# Fitting a nanobody to chemosensory protein 3

This site on insect chemosensory protein 3 mixes oily and aromatic side chains with charged aspartates and lysines. A binder must cover the nonpolar parts of a mostly helical surface while leaving the charges either water or a polar partner. All structures and outcomes here come from computation, and none is measured.

Target sequence: MKTFILICLSALVMVSSADKLDDLLNTDMEKLLADDAVRKQVVGCMTDELPCGDYQAYKDMLPDLIATNCGKCTPEQKKRYEEINKFVLEKYPNEYNAVVSKYRPKTE

Starting nanobody: EVQLVESGGGLVQPGGSLRLSCAASGFDMDVYSMSWVRQAPGKGLEWVATIRPLFSTIDYVDSVKGRFTISRDNAKKSLYLQMNSLRAEDTAVYYCARHSFSEHEIDYRGQGTLVTVSS

The two are predicted to dock like this:
Amino acid sequence: MKTFILICLSALVMVSSADKLDDLLNTDMEKLLADDAVRKQVVGCMTDELPCGDYQAYKDMLPDLIATNCGKCTPEQKKRYEEINKFVLEKYPNEYNAVVSKYRPKTE
Amino acid sequence: EVQLVESGGGLVQPGGSLRLSCAASGFDMDVYSMSWVRQAPGKGLEWVATIRPLFSTIDYVDSVKGRFTISRDNAKKSLYLQMNSLRAEDTAVYYCARHSFSEHEIDYRGQGTLVTVSS
Repeated sequence: MKTFILICLSALVMVSSADKLDDLLNTDMEKLLADDAVRKQVVGCMTDELPCGDYQAYKDMLPDLIATNCGKCTPEQKKRYEEINKFVLEKYPNEYNAVVSKYRPKTE
Repeated sequence: EVQLVESGGGLVQPGGSLRLSCAASGFDMDVYSMSWVRQAPGKGLEWVATIRPLFSTIDYVDSVKGRFTISRDNAKKSLYLQMNSLRAEDTAVYYCARHSFSEHEIDYRGQGTLVTVSS
């Protein structure tokens, strides 16, 4: 069982992890952020000002993604991440900066 | 201007099937959690099924598992409930509902569509 997990499962674990990160990166961020109420809720969730609710998956995944600048991403995933960042920074700069400043590593 | 309009209810015999539809306007339903809830005659509201925005996670009340299927079609701005193997206890007014951001809260609900299962 455990040896099976180590051998067969690298595919299972990787598929599961890749599915969730790809699902997150393929989320239609334009549609999500265009709704004023959803945008405020998601940003508030990320900045610890509002409860996350059904948007908890963003809180679970985005902090590491931002802190490492997609450091564990495949090249294709990083390209999608950068496209999302460009869109959000262009259209929602205040929201982008509030979330990024919370999770980006600070210099002393 | 959020509107939810249910349709597809009617009279059906036990063991039969119905497909309920909910037309949504004024918001993008794929960025909200959406539910079907029902109210049997003389009873309170009972939650039936939820579809969530991220990963399209779906949950059902135990009494309908394997018989009912919730789905949505974002291009048609529609939420569906396919109801199979209907039983008399499924008789209720069925409501399409949008969740608020507080857990277990609904901020908008339609007028409802009546399903009557009678032999």

Numbering runs sequentially along each chain, without an antibody scheme. Residues belong to the binder unless marked as the target's. Each variant is built from, and compared with, the best design so far, called the parent.

## Contacts across the binding loops

Problem: Are tyrosine in place of Val31, glycine in place of Arg52 and glycine in place of Phe101 likely to strengthen binding?

Solution: No, they probably weaken it greatly. In the parent, Val31 (loop CDR1) touches target Lys31 and Leu32, Arg52 (CDR2) forms a salt bridge with target Asp54, and Phe101 (CDR3) lies against target Ala37, Val38, Gln41 and Tyr55. The variant cannot be placed reliably, but glycine has no side chain to replace either the charge or the ring.

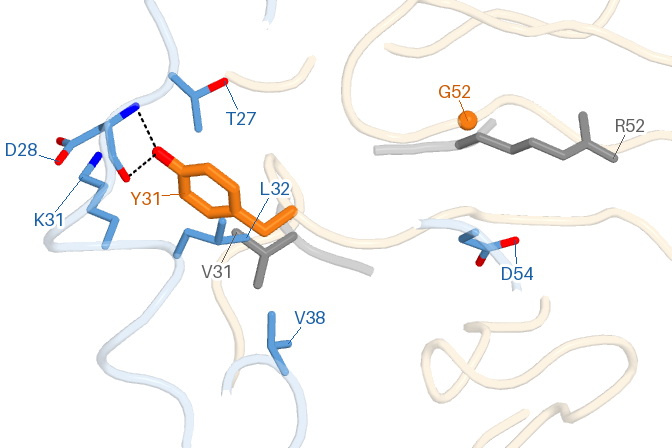
Tyr31 and Gly52 with target Lys31, Leu32 and Asp54; old side chains are gray, new ones orange and target residues blue. The close-ups each come from a single predicted structure, whose polar contacts are dashed; only those that persist from model to model count as bonds in the text.

Problem: Which direction does predicted binding move with tryptophan in place of Asp30, histidine in place of Arg52 and tyrosine in place of Leu54?

Solution: Steeply downward. The parent's salt bridges from Asp30 to target Lys31 and from Arg52 to target Asp54 are presumably lost, and tyrosine may fit poorly where Leu54 meets target Ala57 and Tyr58. No dependable pose confirms this.

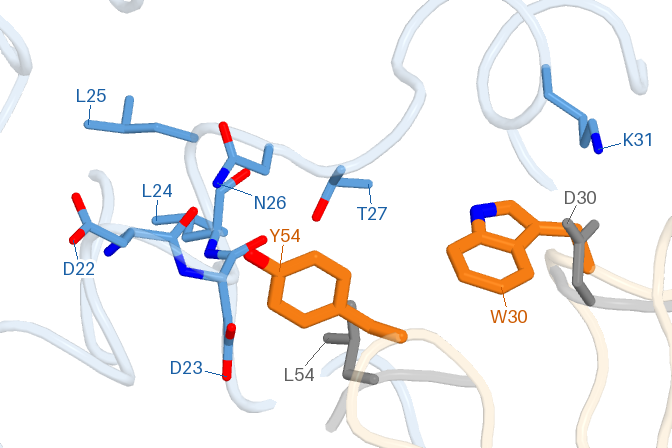
Tyr54 and Trp30, overlaid on the parent's pose, with target Asp23, Leu24 and Lys31.

Problem: How do glutamine in place of Asp28 and lysine in place of Tyr32 change predicted binding?

Solution: They erode it severely, leaving the pose uncertain. The parent's Asp28 touches target Lys31, while Tyr32 hydrogen-bonds to target Asp35 and rests against target Val38. Lysine could pair with an aspartate but probably cannot replace the ring's flat surface.

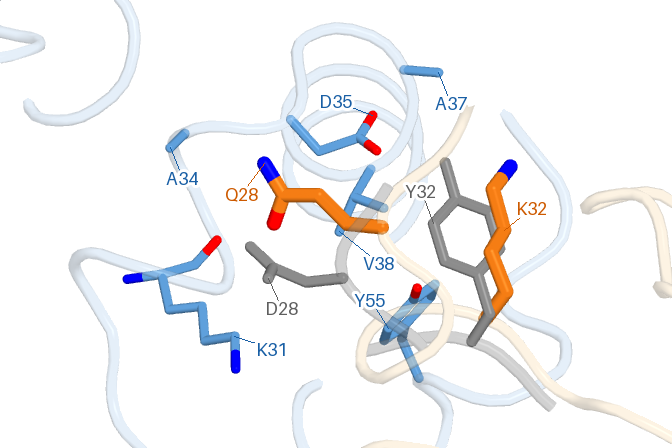
Lys32 and Gln28 with target Lys31, Asp35 and Val38.

Problem: Are serine in place of Asp28, phenylalanine in place of Val31 and tyrosine in place of Phe101 likely to strengthen binding?

Solution: No, they probably weaken it. Phe31 adds contact with target Thr27 and Val38, but Ser28 only grazes target Lys31 and Asp35. Tyr101 leaves target Ala37 and Val38 for target Asp54, and the binder shifts, losing Arg52's salt bridge. Tyrosine's hydroxyl may suit the nonpolar patch poorly.

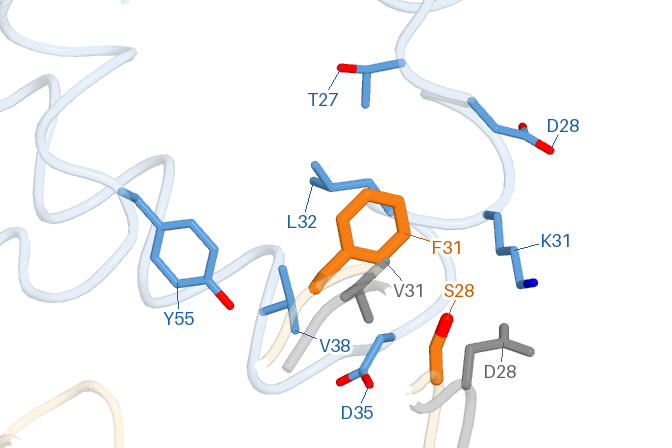
Phe31 and Ser28 with target Thr27, Lys31, Asp35 and Val38.

Problem: Which way does predicted binding move with leucine in place of Tyr32 and asparagine in place of Phe101?

Solution: Far downward. Both parent rings touch target Val38, and leucine cannot reproduce Tyr32's hydrogen bond to target Asp35. Uncovering this patch is a plausible cause, though the new geometry is unresolved.

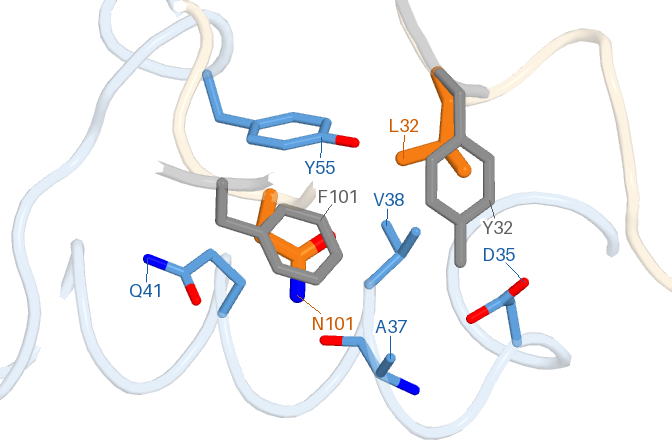
Asn101 and Leu32, overlaid on the parent's pose, with target Asp35, Val38 and Gln41.

Problem: How do phenylalanine in place of Val31, isoleucine in place of Leu54 and tyrosine in place of Phe101 change predicted binding?

Solution: They erode it sharply. Isoleucine branches nearer the backbone than the leucine beside target Ala57 and Tyr58, and tyrosine adds polarity to the ring near target Val38. Without a trustworthy pose, no single swap can be blamed.

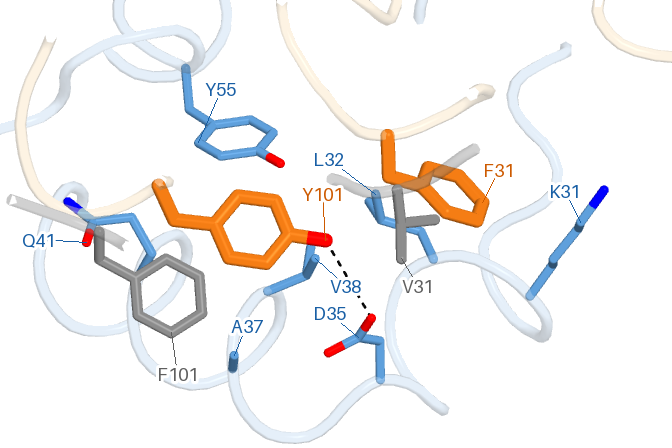
Tyr101 and Phe31 with target Leu32, Val38 and Tyr55.

## Around target Asp54 and Tyr55

Problem: Are alanine in place of Ser33 and proline in place of Leu54 likely to strengthen binding?

Solution: Yes, likely. Ala33 gives up serine's hydrogen bond to target Asp54 but still touches it, and Pro54 keeps leucine's contacts with target Ala57 and Tyr58. The binder shifts, bringing His99 against target Asp54 and the like charge of Glu103 close by. Proline may stiffen CDR2 enough to outweigh the lost bond and any repulsion. Both swaps carry forward.

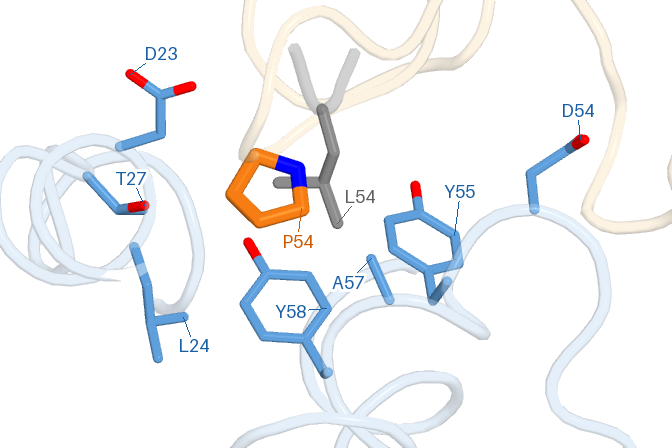
Pro54 with target Tyr55, Ala57 and Tyr58.

Problem: Which direction does predicted binding move with phenylalanine in place of Val31, lysine in place of Arg52 and glycine in place of Ser56?

Solution: Upward. Phe31 keeps valine's contacts with target Lys31, Leu32 and Val38 and its backbone hydrogen bond to target Tyr55. Lys52 touches target Asp54 without arginine's salt bridge, and position 56 makes no lasting contact either way.

As the pose adjusts, Pro53 reaches target Asp54, Pro54 target Tyr55, and Phe55 target Tyr58. This broader packing may repay the further loss of Asp30's salt bridge and of the links from Ala33 and His99 to target Asp54. This variant becomes the parent.

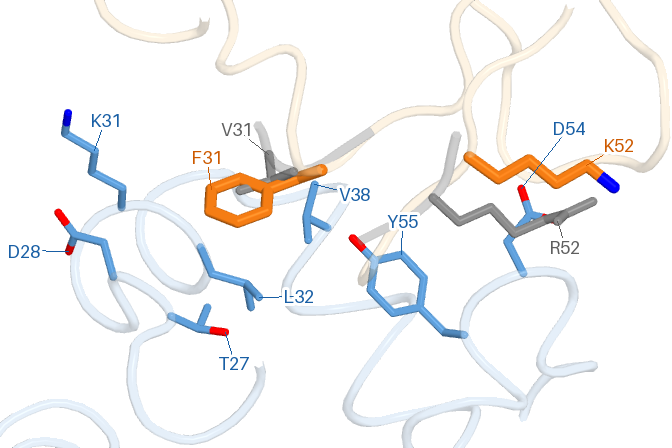
Phe31 and Lys52 with target Leu32, Val38, Asp54 and Tyr55.

Problem: How do isoleucine in place of Pro54, arginine in place of His99 and tyrosine in place of Phe101 change predicted binding?

Solution: They erode it heavily, and no reliable pose emerges. His99 has no stable contact in the parent, whereas Pro54 and Phe101 both touch target Tyr55. Disturbing that shared packing may be the cost.

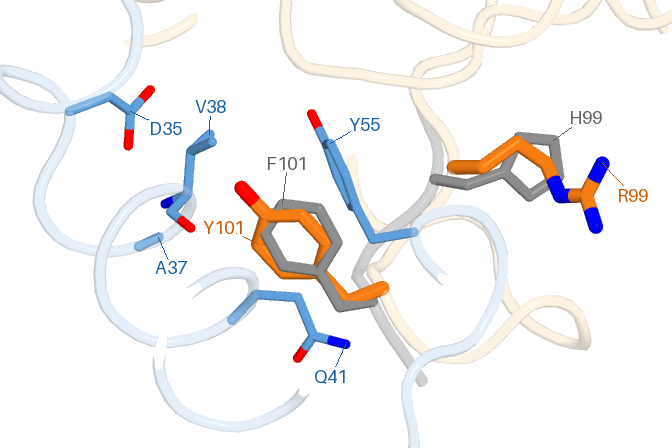
Tyr101 and Arg99, overlaid on the parent's pose, with target Val38, Gln41 and Tyr55.

Problem: Are histidine in place of Lys52, valine in place of Pro53 and methionine in place of Phe101 likely to strengthen binding?

Solution: No, they probably weaken it greatly. His52 loses lysine's contact with target Asp54, while Val53 keeps proline's partners. Met101 gains a backbone hydrogen bond to target Asp54 but misses target Ala37. Tyr32 also releases target Asp35 and Val38, and new salt bridges from Asp28 and Asp30 to target Lys31 apparently cannot compensate.

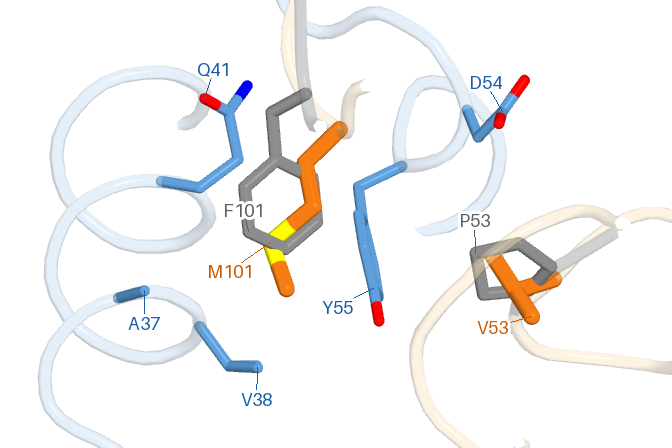
Met101 and Val53 with target Val38, Asp54 and Tyr55.

## CDR1 and the aromatic contacts

Problem: Which way does predicted binding move with threonine in place of Asp28 and leucine in place of Phe31?

Solution: Downward. Thr28 meets target Lys31 more fully than aspartate does, Leu31 keeps phenylalanine's partners, and Asp30 regains its salt bridge, while Phe55 loses target Lys20. These contacts do not clearly explain the decline.

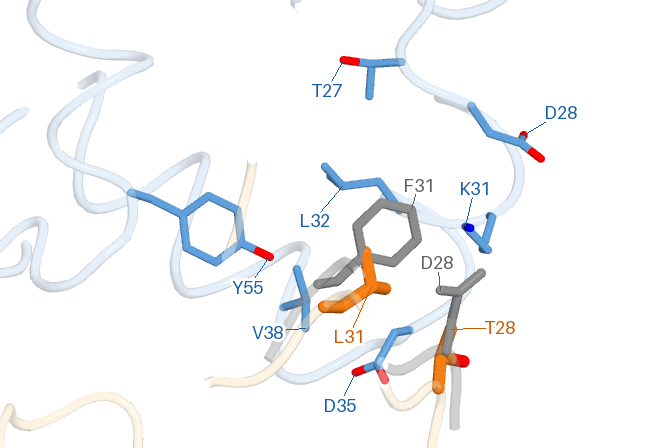
Leu31 and Thr28 with target Lys31, Leu32 and Val38.

Problem: How do glutamate in place of Asp30, isoleucine in place of Pro54 and glycine in place of Phe101 change predicted binding?

Solution: They erode it severely. Position 30 stays disengaged, Ile54 retains only target Tyr58, and Gly101 trades all the ring's packing for a backbone hydrogen bond to target Asp54. Despite small gains in CDR1, lost nonpolar contact probably dominates.

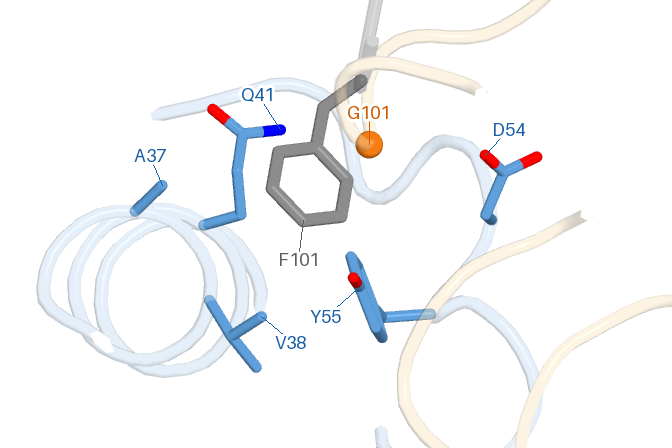
Gly101 with target Val38, Gln41, Asp54 and Tyr55.

Problem: Are methionine in place of Phe31 and aspartate in place of Tyr32 likely to strengthen binding?

Solution: No, they probably weaken it sharply. Both CDR1 rings that touch target Val38 disappear, and a negative charge replaces the hydrogen-bond partner of target Asp35. Repulsion is plausible, but the variant's placement is uncertain.

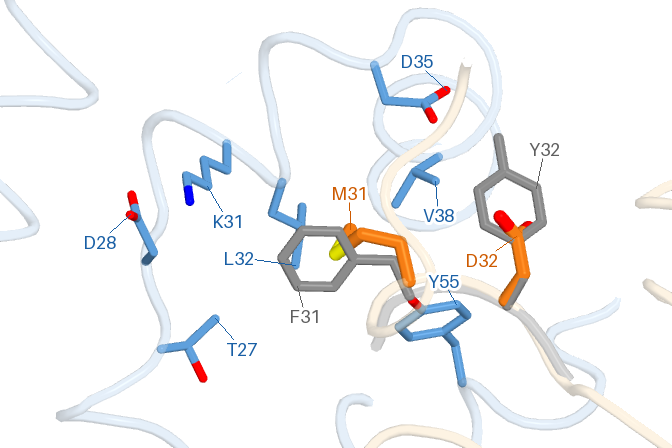
Met31 and Asp32, overlaid on the parent's pose, with target Leu32, Asp35 and Val38.

Problem: Which direction does predicted binding move with threonine in place of Tyr32, isoleucine in place of Phe55 and valine in place of Phe101?

Solution: Far downward. The parent's Phe55 spans target Lys20, Asp23, Leu24, Ala57, Tyr58 and Met61. In the shifted variant, Ile55 keeps only target Asp23, Val101 keeps only target Gln41, and Thr32 disengages. Short branched side chains seem to lack the rings' reach, and added salt bridges to target Lys31 do not rescue the design.

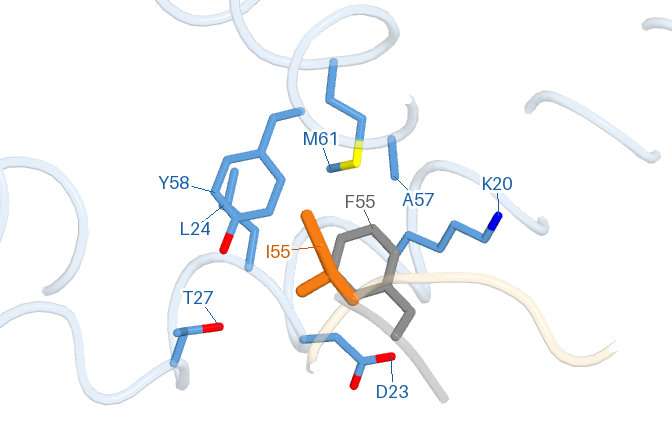
Ile55 with target Asp23, Leu24, Tyr58 and Met61.

Problem: How do glycine in place of Lys52, serine in place of Phe55 and tyrosine in place of Phe101 change predicted binding?

Solution: They erode it greatly, leaving no credible pose. Glycine removes the side chain touching target Asp54, and small, polar serine is unlikely to cover target Leu24, Tyr58 and Met61 as Phe55 does. Tyr101's hydroxyl may add to the cost.

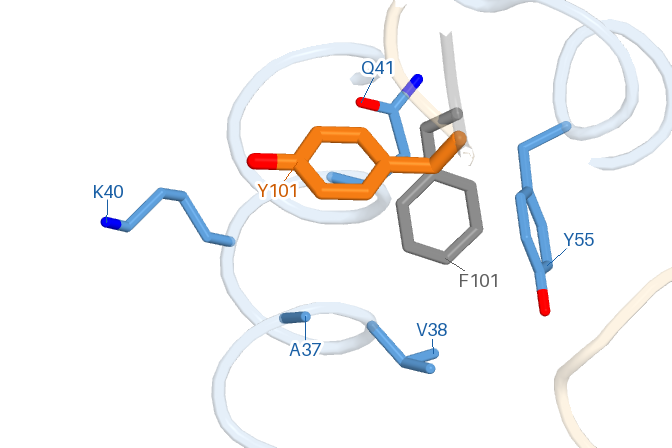
Tyr101, overlaid on the parent's pose, with target Ala37, Val38 and Gln41.

Problem: Are isoleucine in place of Pro54 and methionine in place of Phe101 likely to strengthen binding?

Solution: No, they probably weaken it severely. Both swaps stay nonpolar but remove rigid rings that touch target Tyr55. Shape may matter as much as oiliness here, although the new contacts cannot be established.

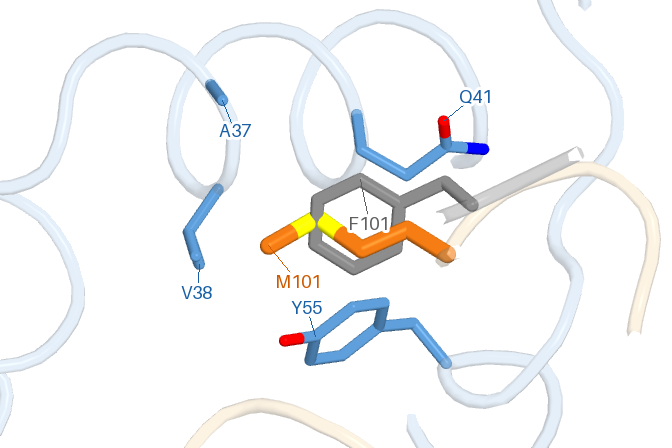
Met101 with target Ala37, Val38, Gln41 and Tyr55.

Problem: Which way does predicted binding move with methionine in place of Phe31 and valine in place of Phe101?

Solution: Steeply downward. Met31 retains target Leu32 and the backbone hydrogen bond but loses target Lys31 and Val38. Val101 keeps target Ala37 and Gln41 but loses target Val38 and Tyr55. Thinner coverage around target Val38 is a likely cause.

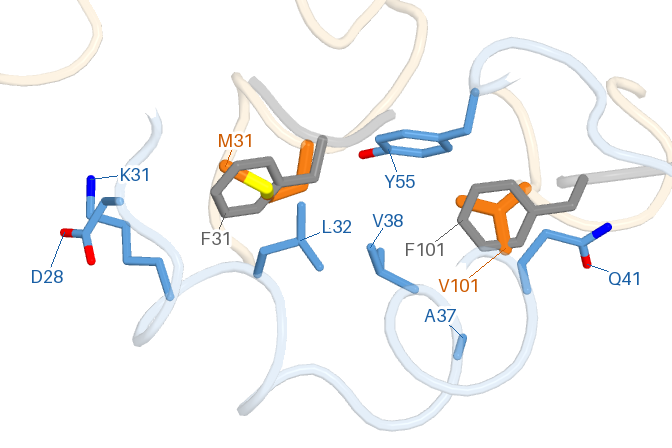
Met31 and Val101 with target Leu32, Val38 and Tyr55.

## Along CDR2 and CDR3

Problem: How do histidine in place of Lys52, glutamate in place of Ser102 and glycine in place of His104 change predicted binding?

Solution: They boost it. Where lysine simply touches target Asp54, His52 also hydrogen-bonds to it. That bond may explain the gain, but it seems to depend on context, since His52 lacks it alongside Val53 and Met101. Positions 102 and 104 make no lasting contact before or after, though they could affect the loop's shape. All three swaps carry forward.

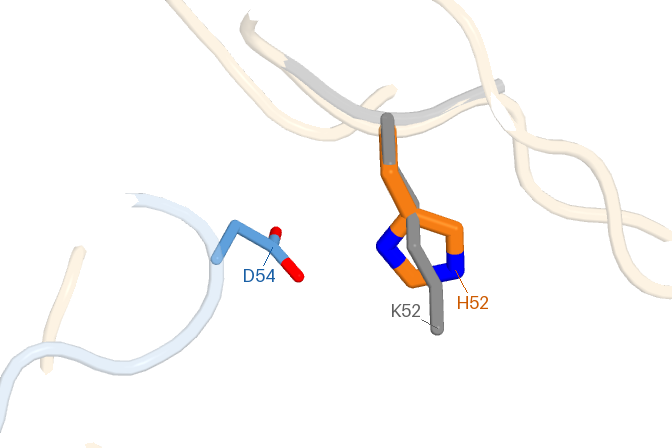
His52 with target Asp54.

Problem: Are leucine in place of Pro54 and tyrosine in place of Phe101 likely to strengthen binding?

Solution: No, they probably weaken it greatly. Leucine, tolerated in the starting design, gives up proline's rigidity beside target Tyr55, Ala57 and Tyr58. Tyrosine again adds a hydroxyl to the ring that covers target Ala37 and Val38. Either could contribute, and the pose is too uncertain to say more.

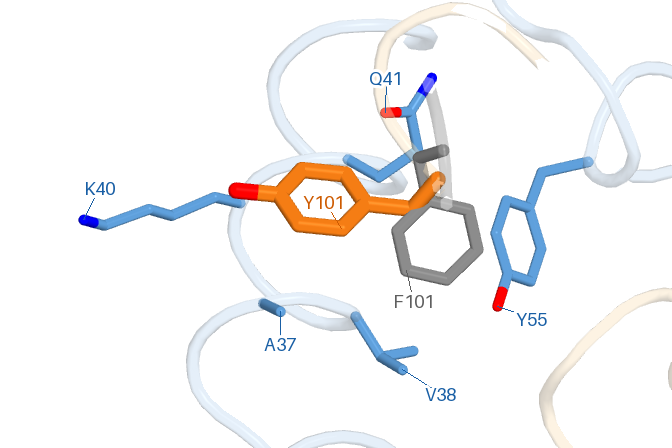
Tyr101 with target Ala37, Val38, Gln41 and Tyr55.

## The whole interface

The best design carries Phe31, Ala33, His52, Pro54, Gly56, Glu102 and Gly104. Its interface is modelled with confidence, and it is predicted to bind far better than the starting nanobody.

Final sequence: EVQLVESGGGLVQPGGSLRLSCAASGFDMDFYAMSWVRQAPGKGLEWVATIHPPFGTIDYVDSVKGRFTISRDNAKKSLYLQMNSLRAEDTAVYYCARHSFEEGEIDYRGQGTLVTVSS

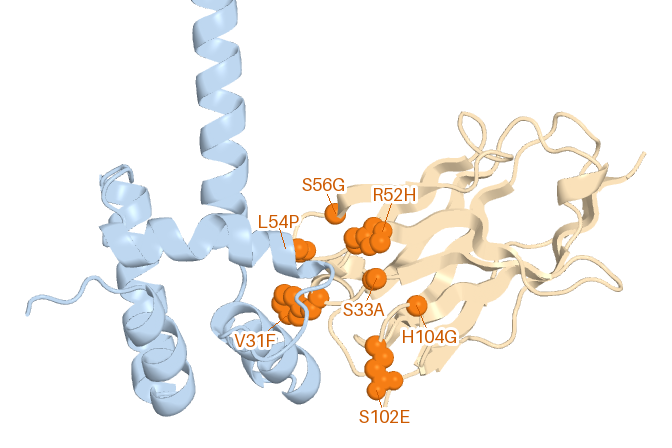
The final complex, with the target pale blue, the binder pale orange and side chains that differ from the start as orange spheres.

The predictions favor aromatic rings over the target's nonpolar patches. Phe31 covers target Lys31, Leu32 and Val38, while Tyr32 touches target Val38 and hydrogen-bonds to target Asp35. Phe55 spreads across target Leu24, Ala57, Tyr58 and Met61, and Phe101 covers target Ala37, Val38, Gln41 and Tyr55. In CDR2, they also favor compact prolines at positions 53 and 54, and a side chain at 52 that can hydrogen-bond to target Asp54.

They argue against smaller or charged replacements for these rings, isoleucine at position 54, and trading packing for salt bridges to target Lys31. Every variant that replaces Tyr32, Phe55 or Phe101 fares worse, even with tyrosine at 101. Because the swaps always come in groups, each position's role is an inference, but the most consistent prediction is to keep those rings and adjust the residues around them.